Interviewer: The target is CRISPR type III-B/RAMP module-associated protein Cmr5: MSKLAELFENEAIKDFGKALRRALRIGEDYSSLVELEYVESKEQFVEAIKRFLRRYETLAKKGYKGKPLTRPKETSLVELMRLVDEYGVKLVRSALISYTLVKGGEENE

The starting antibody Fv, numbered sequentially along each chain, is: VH: EVQLVESGGGLIQPGGSLRLSCSASEFTISDYFMTWVRQAPGKGLEWVSIILNEKYMNYADSVKGRFSISRDDSRNTLYLQMNSLRAEDTAVYYCARERESPSSAFWSQAFDIWGQGTMVTVSS VL: QSALTQPPSASGSPGQSVTISCTGTRSNDWEDKYVSWYQQHPGKAPKLIISEDNIRPSGVPARFSGSKSGNRASLTVSGLQTEDEADYYCSSYDAFTMKFVFGTGTKVTVL

In silico complex, binder last:
Amino acid sequence: MSKLAELFENEAIKDFGKALRRALRIGEDYSSLVELEYVESKEQFVEAIKRFLRRYETLAKKGYKGKPLTRPKETSLVELMRLVDEYGVKLVRSALISYTLVKGGEENE
Amino acid sequence: EVQLVESGGGLIQPGGSLRLSCSASEFTISDYFMTWVRQAPGKGLEWVSIILNEKYMNYADSVKGRFSISRDDSRNTLYLQMNSLRAEDTAVYYCARERESPSSAFWSQAFDIWGQGTMVTVSS
Amino acid sequence: QSALTQPPSASGSPGQSVTISCTGTRSNDWEDKYVSWYQQHPGKAPKLIISEDNIRPSGVPARFSGSKSGNRASLTVSGLQTEDEADYYCSSYDAFTMKFVFGTGTKVTVL
């Protein structure tokens, strides 16, 4: 199984990928994907995730159809940072972007 | 009542080892993030270690490599294994439980249930 | 590992207000962190009095309030009472590194 395929099955990638997808489709947050595409260092990755979470907090409180949006778990953030250390920023960002853009996952919201 | 009780403190020589226990009542420790915090005599609070679950733990730089946090779910007990003890490890050691955060908060870590503390003295 | 900076002491007379500052080492690190405040009486365990910058847990008197702006968090004790004489610590948590840090502590004296 390829490293990207392994990442695609990881629960932290799924958790953040779903949040990015909700932000894109409900909040039209294209900026988070653009920022992720250009990250090349762990520091840039951390800053991109911080900016995403800041935007997501506002969106999640506003909610959708009268309910707050689900937030990524803290254990998912911890795992995400471990994945960056193990696989490198470029593979992790690719897995996140790819998961966000996968059409079939829309229904899991 | 929801309660934490530390035990296992005492007098130990430098280089020695000691295991602290933190027993929980009226809640299940595996449902919460747990921490150890210490306070040297006359000094401020110093974070020591956190456990989120059996996979994710971290330590203050001053104890990393010497201390190990763990829990035993069957005993509902948190542990701190302290090895290679030094005089500067002399402190009251508290365990504490994560406060459940309101849904509007994003990754706030505050601790609202604390034990009474157990004293560790490292002296020749 | 840097601590959060607090004044070593603060004082006021009964009925007055006291404000304690808590400053991070880098201003750009505060926007994504929540600050908590703990009260500690001599010989006792700390007690959480403010979480999430400005939320009072159940049972904490309304005279305790918290705020955060820029690189500075503040705890205000209004209507100061003799039982408010204690040590106060701020704290924050960095979820990206799983590191928790306390402030240097402030001794509040009621005159």

Designer: All structures and binding effects here are computed estimates, with no experimental test behind them.

Interviewer: What comes of heavy-chain p.Trp107Tyr with light-chain p.Glu31Gly and p.Met98Ile?

Designer: They are predicted to be tolerated, and the starting design remains the baseline. In CDR-H3, Tyr107 keeps tryptophan's contact with target Leu53 but loses target Glu74. Gly31 gives up a marginal contact with target Arg54, while Ile98, like methionine, rests against target Val78.

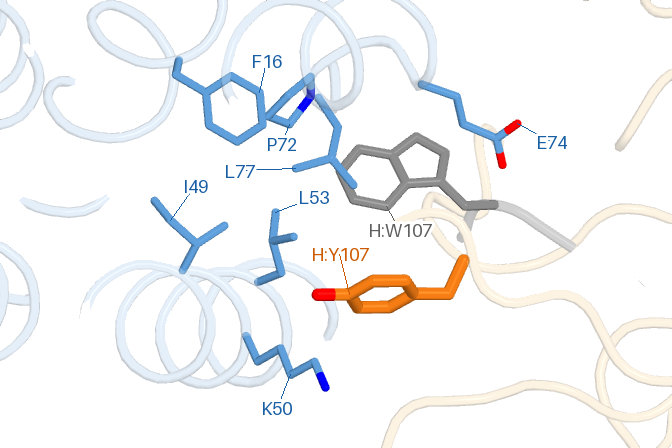
Heavy-chain p.Trp107Tyr near target Leu53 and Glu74, with the old side chain gray, the new orange and target residues blue. Dashes in these pictures mark polar contacts in a single prediction; the text follows the consensus of the predictions, so the two can differ.

Interviewer: And heavy-chain p.Ser104Arg?

Designer: Predicted affinity increases, making this the baseline. Serine only grazes target Glu57 and Arg71. Arginine lies against that Arg71 and forms a backbone hydrogen bond with it, which may offset having two positive charges close together.

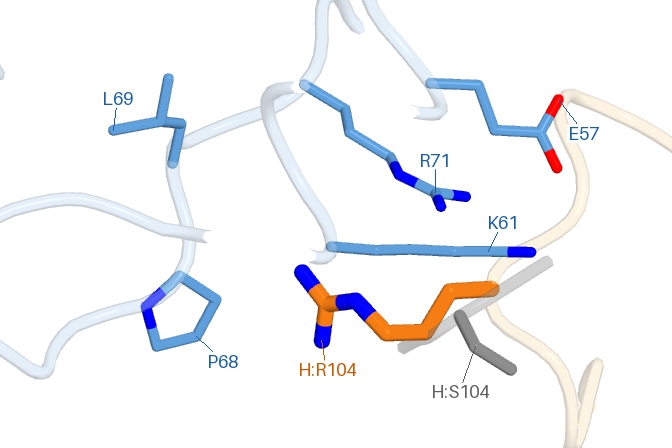
Heavy-chain p.Ser104Arg near target Glu57 and Arg71.

Interviewer: What about heavy-chain p.Phe33Pro and p.Trp107Lys with light-chain p.Phe96Ala?

Designer: This step underperforms badly in silico, with no reliable placement on the target. It removes Phe33 from target Glu74, Trp107 from around target Leu53 and Pro72, and Phe96 from a patch including target Val46, Ile49 and Met81. Lost aromatic packing is a plausible cause, but no substitution can be singled out.

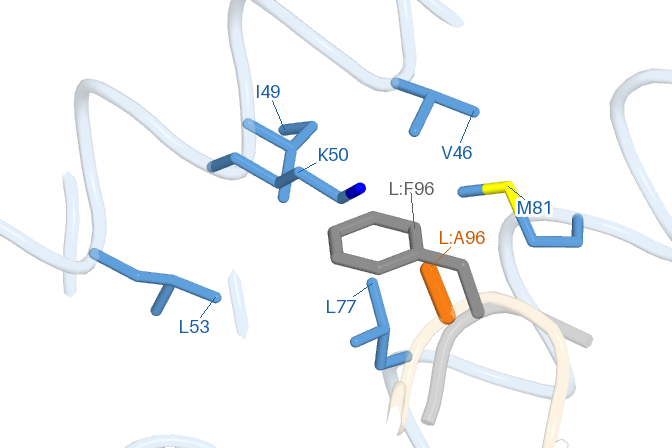
Light-chain p.Phe96Ala near target Val46, Ile49 and Met81.

Interviewer: How does heavy-chain p.Tyr56Thr fare, in CDR-H2?

Designer: Predicted affinity decreases sharply. Tyrosine covers target Thr75, Val78 and Glu79 and hydrogen-bonds to that glutamate. Threonine keeps only the valine contact, apparently too short to span this stretch of helix.

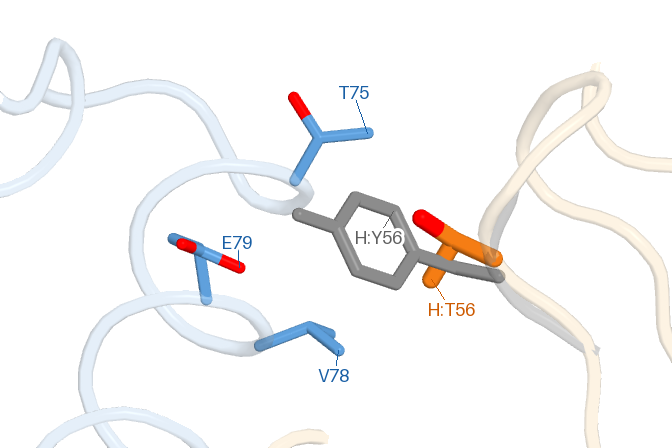
Heavy-chain p.Tyr56Thr near target Thr75, Val78 and Glu79.

Interviewer: And light-chain p.Ile55Lys, in CDR-L2?

Designer: Predicted affinity is essentially unchanged, so the baseline stands. Neither residue makes lasting contact with the target.

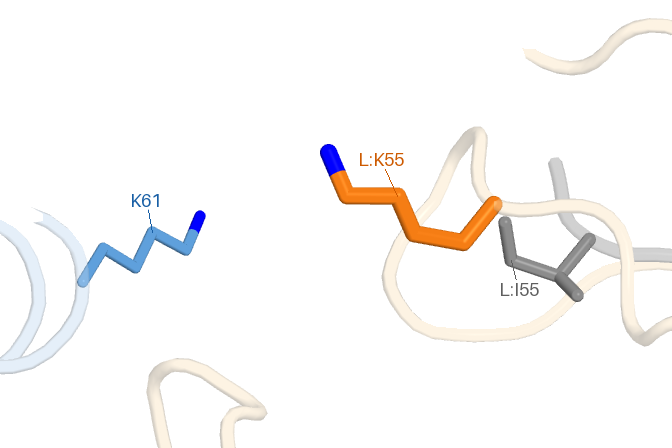
Light-chain p.Ile55Lys with target Lys61.

Interviewer: What happens with heavy-chain p.Phe106Leu, p.Trp107Tyr and p.Gln109His?

Designer: The combination is predicted to be advantageous and is carried forward. Leu106 and Tyr107 both stay against target Leu53 but lose target Pro72. His109 preserves glutamine's hydrogen bond to target Glu74 and adds packing there. Its ring may compensate for the smaller neighbors, though its contribution is not isolated.

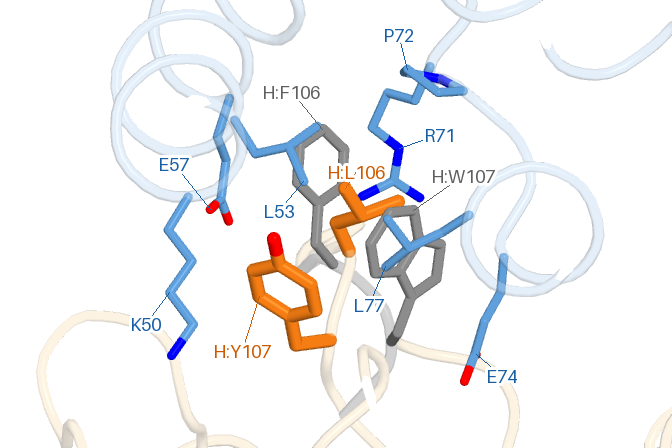
Heavy-chain p.Trp107Tyr and p.Phe106Leu near target Leu53, Arg71 and Leu77.

Interviewer: What does light-chain p.Asp29Leu do?

Designer: It is expected to reduce affinity greatly, and the bound arrangement becomes uncertain. This CDR-L1 aspartate sits near target Glu47, so removing its charge might seem helpful. That contact does not explain the result.

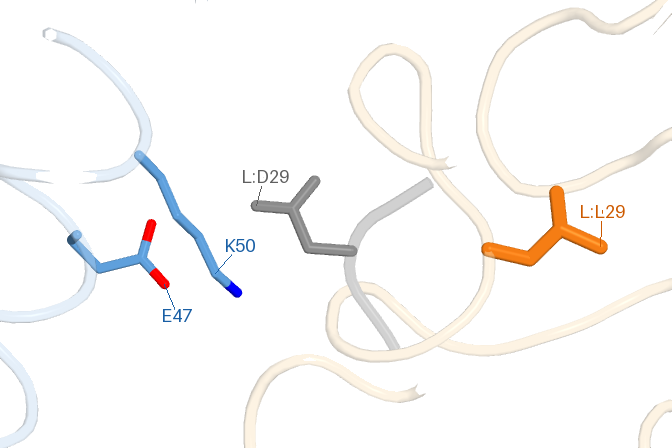
Light-chain p.Asp29Leu, overlaid on the earlier pose, near target Glu47 and Lys50.

Interviewer: And heavy-chain p.Ala105Trp with light-chain p.Tyr93Arg and p.Phe96Ile?

Designer: Together they are predicted to be severely damaging, leaving no dependable complex. Tryptophan adds bulk where alanine skims target Glu57 and Arg71. CDR-L3 loses both the tyrosine that hydrogen-bonds to target Glu74 and the ring on the hydrophobic patch. Any of these could matter.

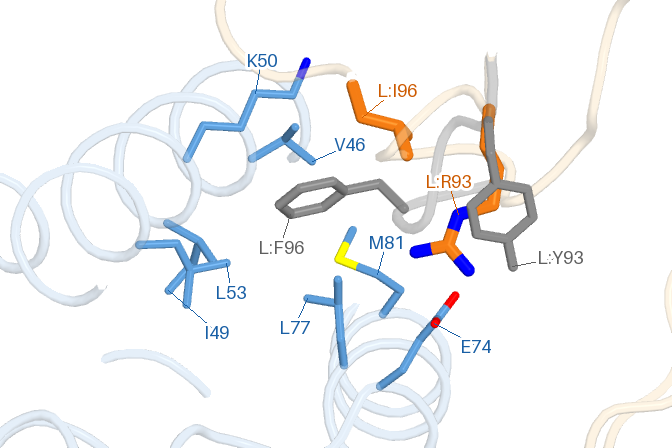
Light-chain p.Phe96Ile and p.Tyr93Arg, overlaid on the earlier pose, near target Ile49, Glu74 and Leu77.

Interviewer: What about light-chain p.Phe96Trp alone?

Designer: It underperforms the baseline in silico. Tryptophan retains phenylalanine's contacts with target Val46, Ile49, Lys50, Leu77 and Met81 and adds Leu53. The larger ring may fit less comfortably despite touching more.

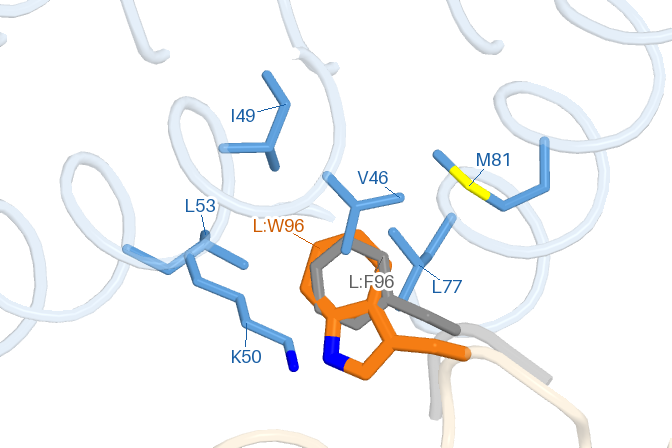
Light-chain p.Phe96Trp near target Ile49, Leu53 and Met81.

Interviewer: How does heavy-chain p.Glu98Ala fare?

Designer: It is expected to enhance affinity and joins the baseline. Neither residue contacts the target steadily, so the effect seems indirect, perhaps through CDR-H3 settling differently. Heavy-chain Ala105 gains packing with target Glu57, and heavy-chain Leu106 with target Lys50, although other loop contacts are lost.

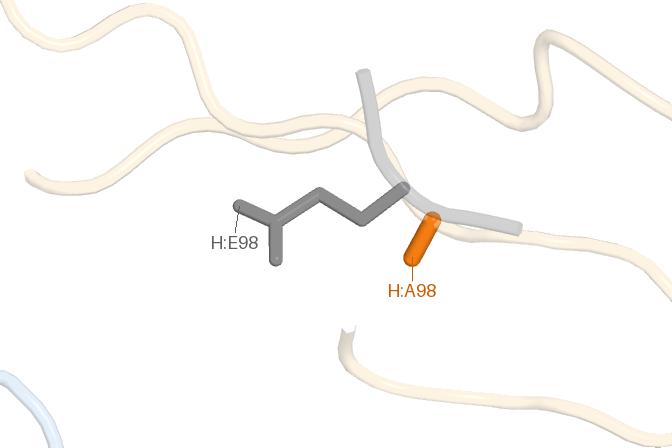
Heavy-chain p.Glu98Ala, with no target residue close enough to draw.

Interviewer: And heavy-chain p.Ser103Arg, p.Leu106Tyr and p.Tyr107Gln?

Designer: There is a large decrease in predicted affinity. Position 103 stays peripheral. Gln107 abandons tyrosine's packing with target Arg71, Lys73, Glu74 and Leu77. Tyr106 takes over the hydrogen bond to the backbone of target Pro72, but the loop loses its backbone bonds to target Arg71 and Glu57.

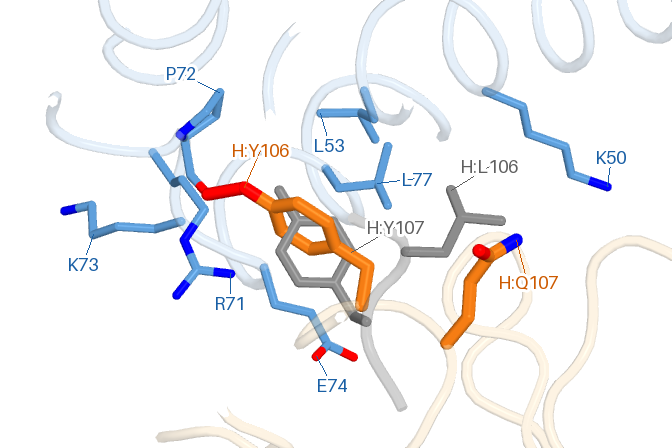
Heavy-chain p.Leu106Tyr and p.Tyr107Gln near target Leu53, Pro72 and Glu74.

Interviewer: What if heavy-chain p.Tyr107Gln comes with p.Pro102Arg and p.Ser103Tyr in the same loop?

Designer: That step underperforms by a wide margin in silico. Positions 102 and 103 still only brush the target, and Gln107 packs against target Glu74 alone. A new salt bridge from heavy-chain Arg104 to target Glu57 does not rescue it. Both glutamine variants suggest the ring at 107 matters, without proving it.

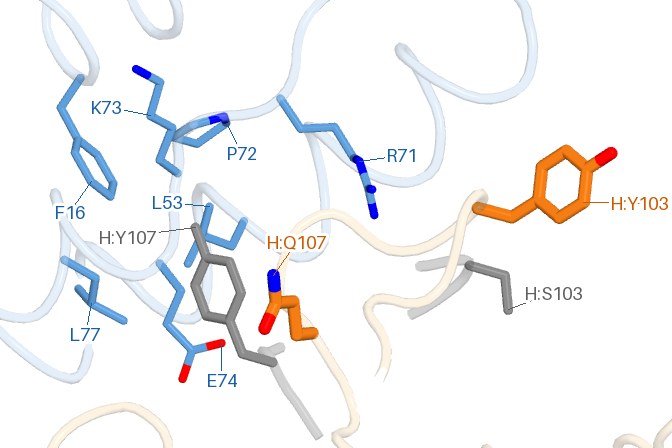
Heavy-chain p.Tyr107Gln and p.Ser103Tyr near target Arg71, Pro72 and Glu74.

Interviewer: What comes of heavy-chain p.Tyr56Leu and p.Arg104Met with light-chain p.Asp32Tyr?

Designer: Predicted affinity decreases. Leu56 keeps target Thr75 and Val78 but cannot hydrogen-bond to Glu79. Met104 trades the backbone bond to target Arg71 for packing, and Tyr32 touches target Lys50 and Arg54 without aspartate's salt bridges. These polar losses may share the blame.

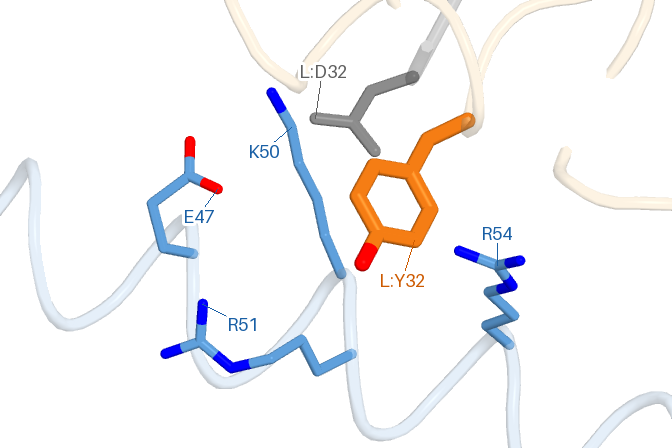
Light-chain p.Asp32Tyr near target Lys50 and Arg54.

Interviewer: And heavy-chain p.Arg104Ser with light-chain p.Met98Val?

Designer: The pair outperforms the baseline in silico and is kept. The restored serine holds the backbone bond to target Arg71, so that bond does not require arginine here. Valine, like methionine, sits against target Val78. Less charge repulsion or a neater fit could help, but the two cannot be separated.

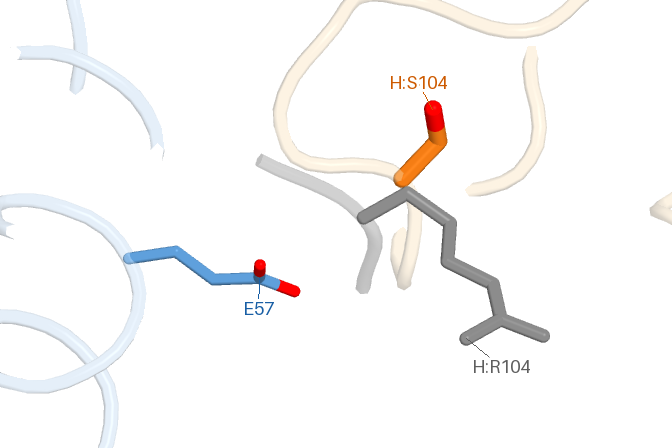
Heavy-chain p.Arg104Ser near target Glu57.

Interviewer: Which design is best overall?

Designer: This one, with predicted affinity far above the start: VH: EVQLVESGGGLIQPGGSLRLSCSASEFTISDYFMTWVRQAPGKGLEWVSIILNEKYMNYADSVKGRFSISRDDSRNTLYLQMNSLRAEDTAVYYCARARESPSSALYSHAFDIWGQGTMVTVSS VL: QSALTQPPSASGSPGQSVTISCTGTRSNDWEDKYVSWYQQHPGKAPKLIISEDNIRPSGVPARFSGSKSGNRASLTVSGLQTEDEADYYCSSYDAFTVKFVFGTGTKVTVL

It carries heavy-chain p.Glu98Ala, p.Phe106Leu, p.Trp107Tyr and p.Gln109His, plus light-chain p.Met98Val, and its interface is modeled with confidence.

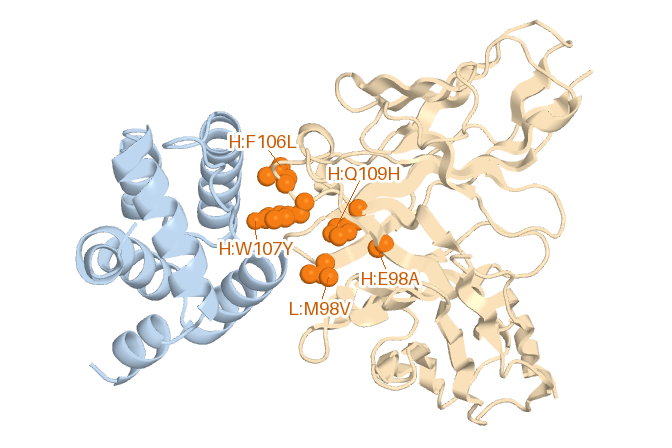
The final complex, with the target pale blue, the binder pale orange and changed side chains as orange spheres.

Interviewer: What does this target want from a binder?

Designer: The predictions favor well-sized aromatics: light-chain Phe96 on the hydrophobic patch around target Ile49 and Met81, heavy-chain Tyr56 reaching target Glu79, and heavy-chain Tyr107 beside target Pro72. Light-chain Tyr93 and heavy-chain His109 supply hydrogen bonds to target Glu74. Acidic light-chain Asp29 and Asp32 both pair with target Lys50 in the final model, and Asp32 also with target Arg54. Away from the contact surface, alanine is preferred to glutamate at heavy-chain 98.

They disfavor shortening heavy-chain Tyr56, enlarging light-chain Phe96 or putting leucine at light-chain 29. Less certainly, since the evidence comes from combinations, they argue against removing the rings at heavy-chain 107 and light-chain 96.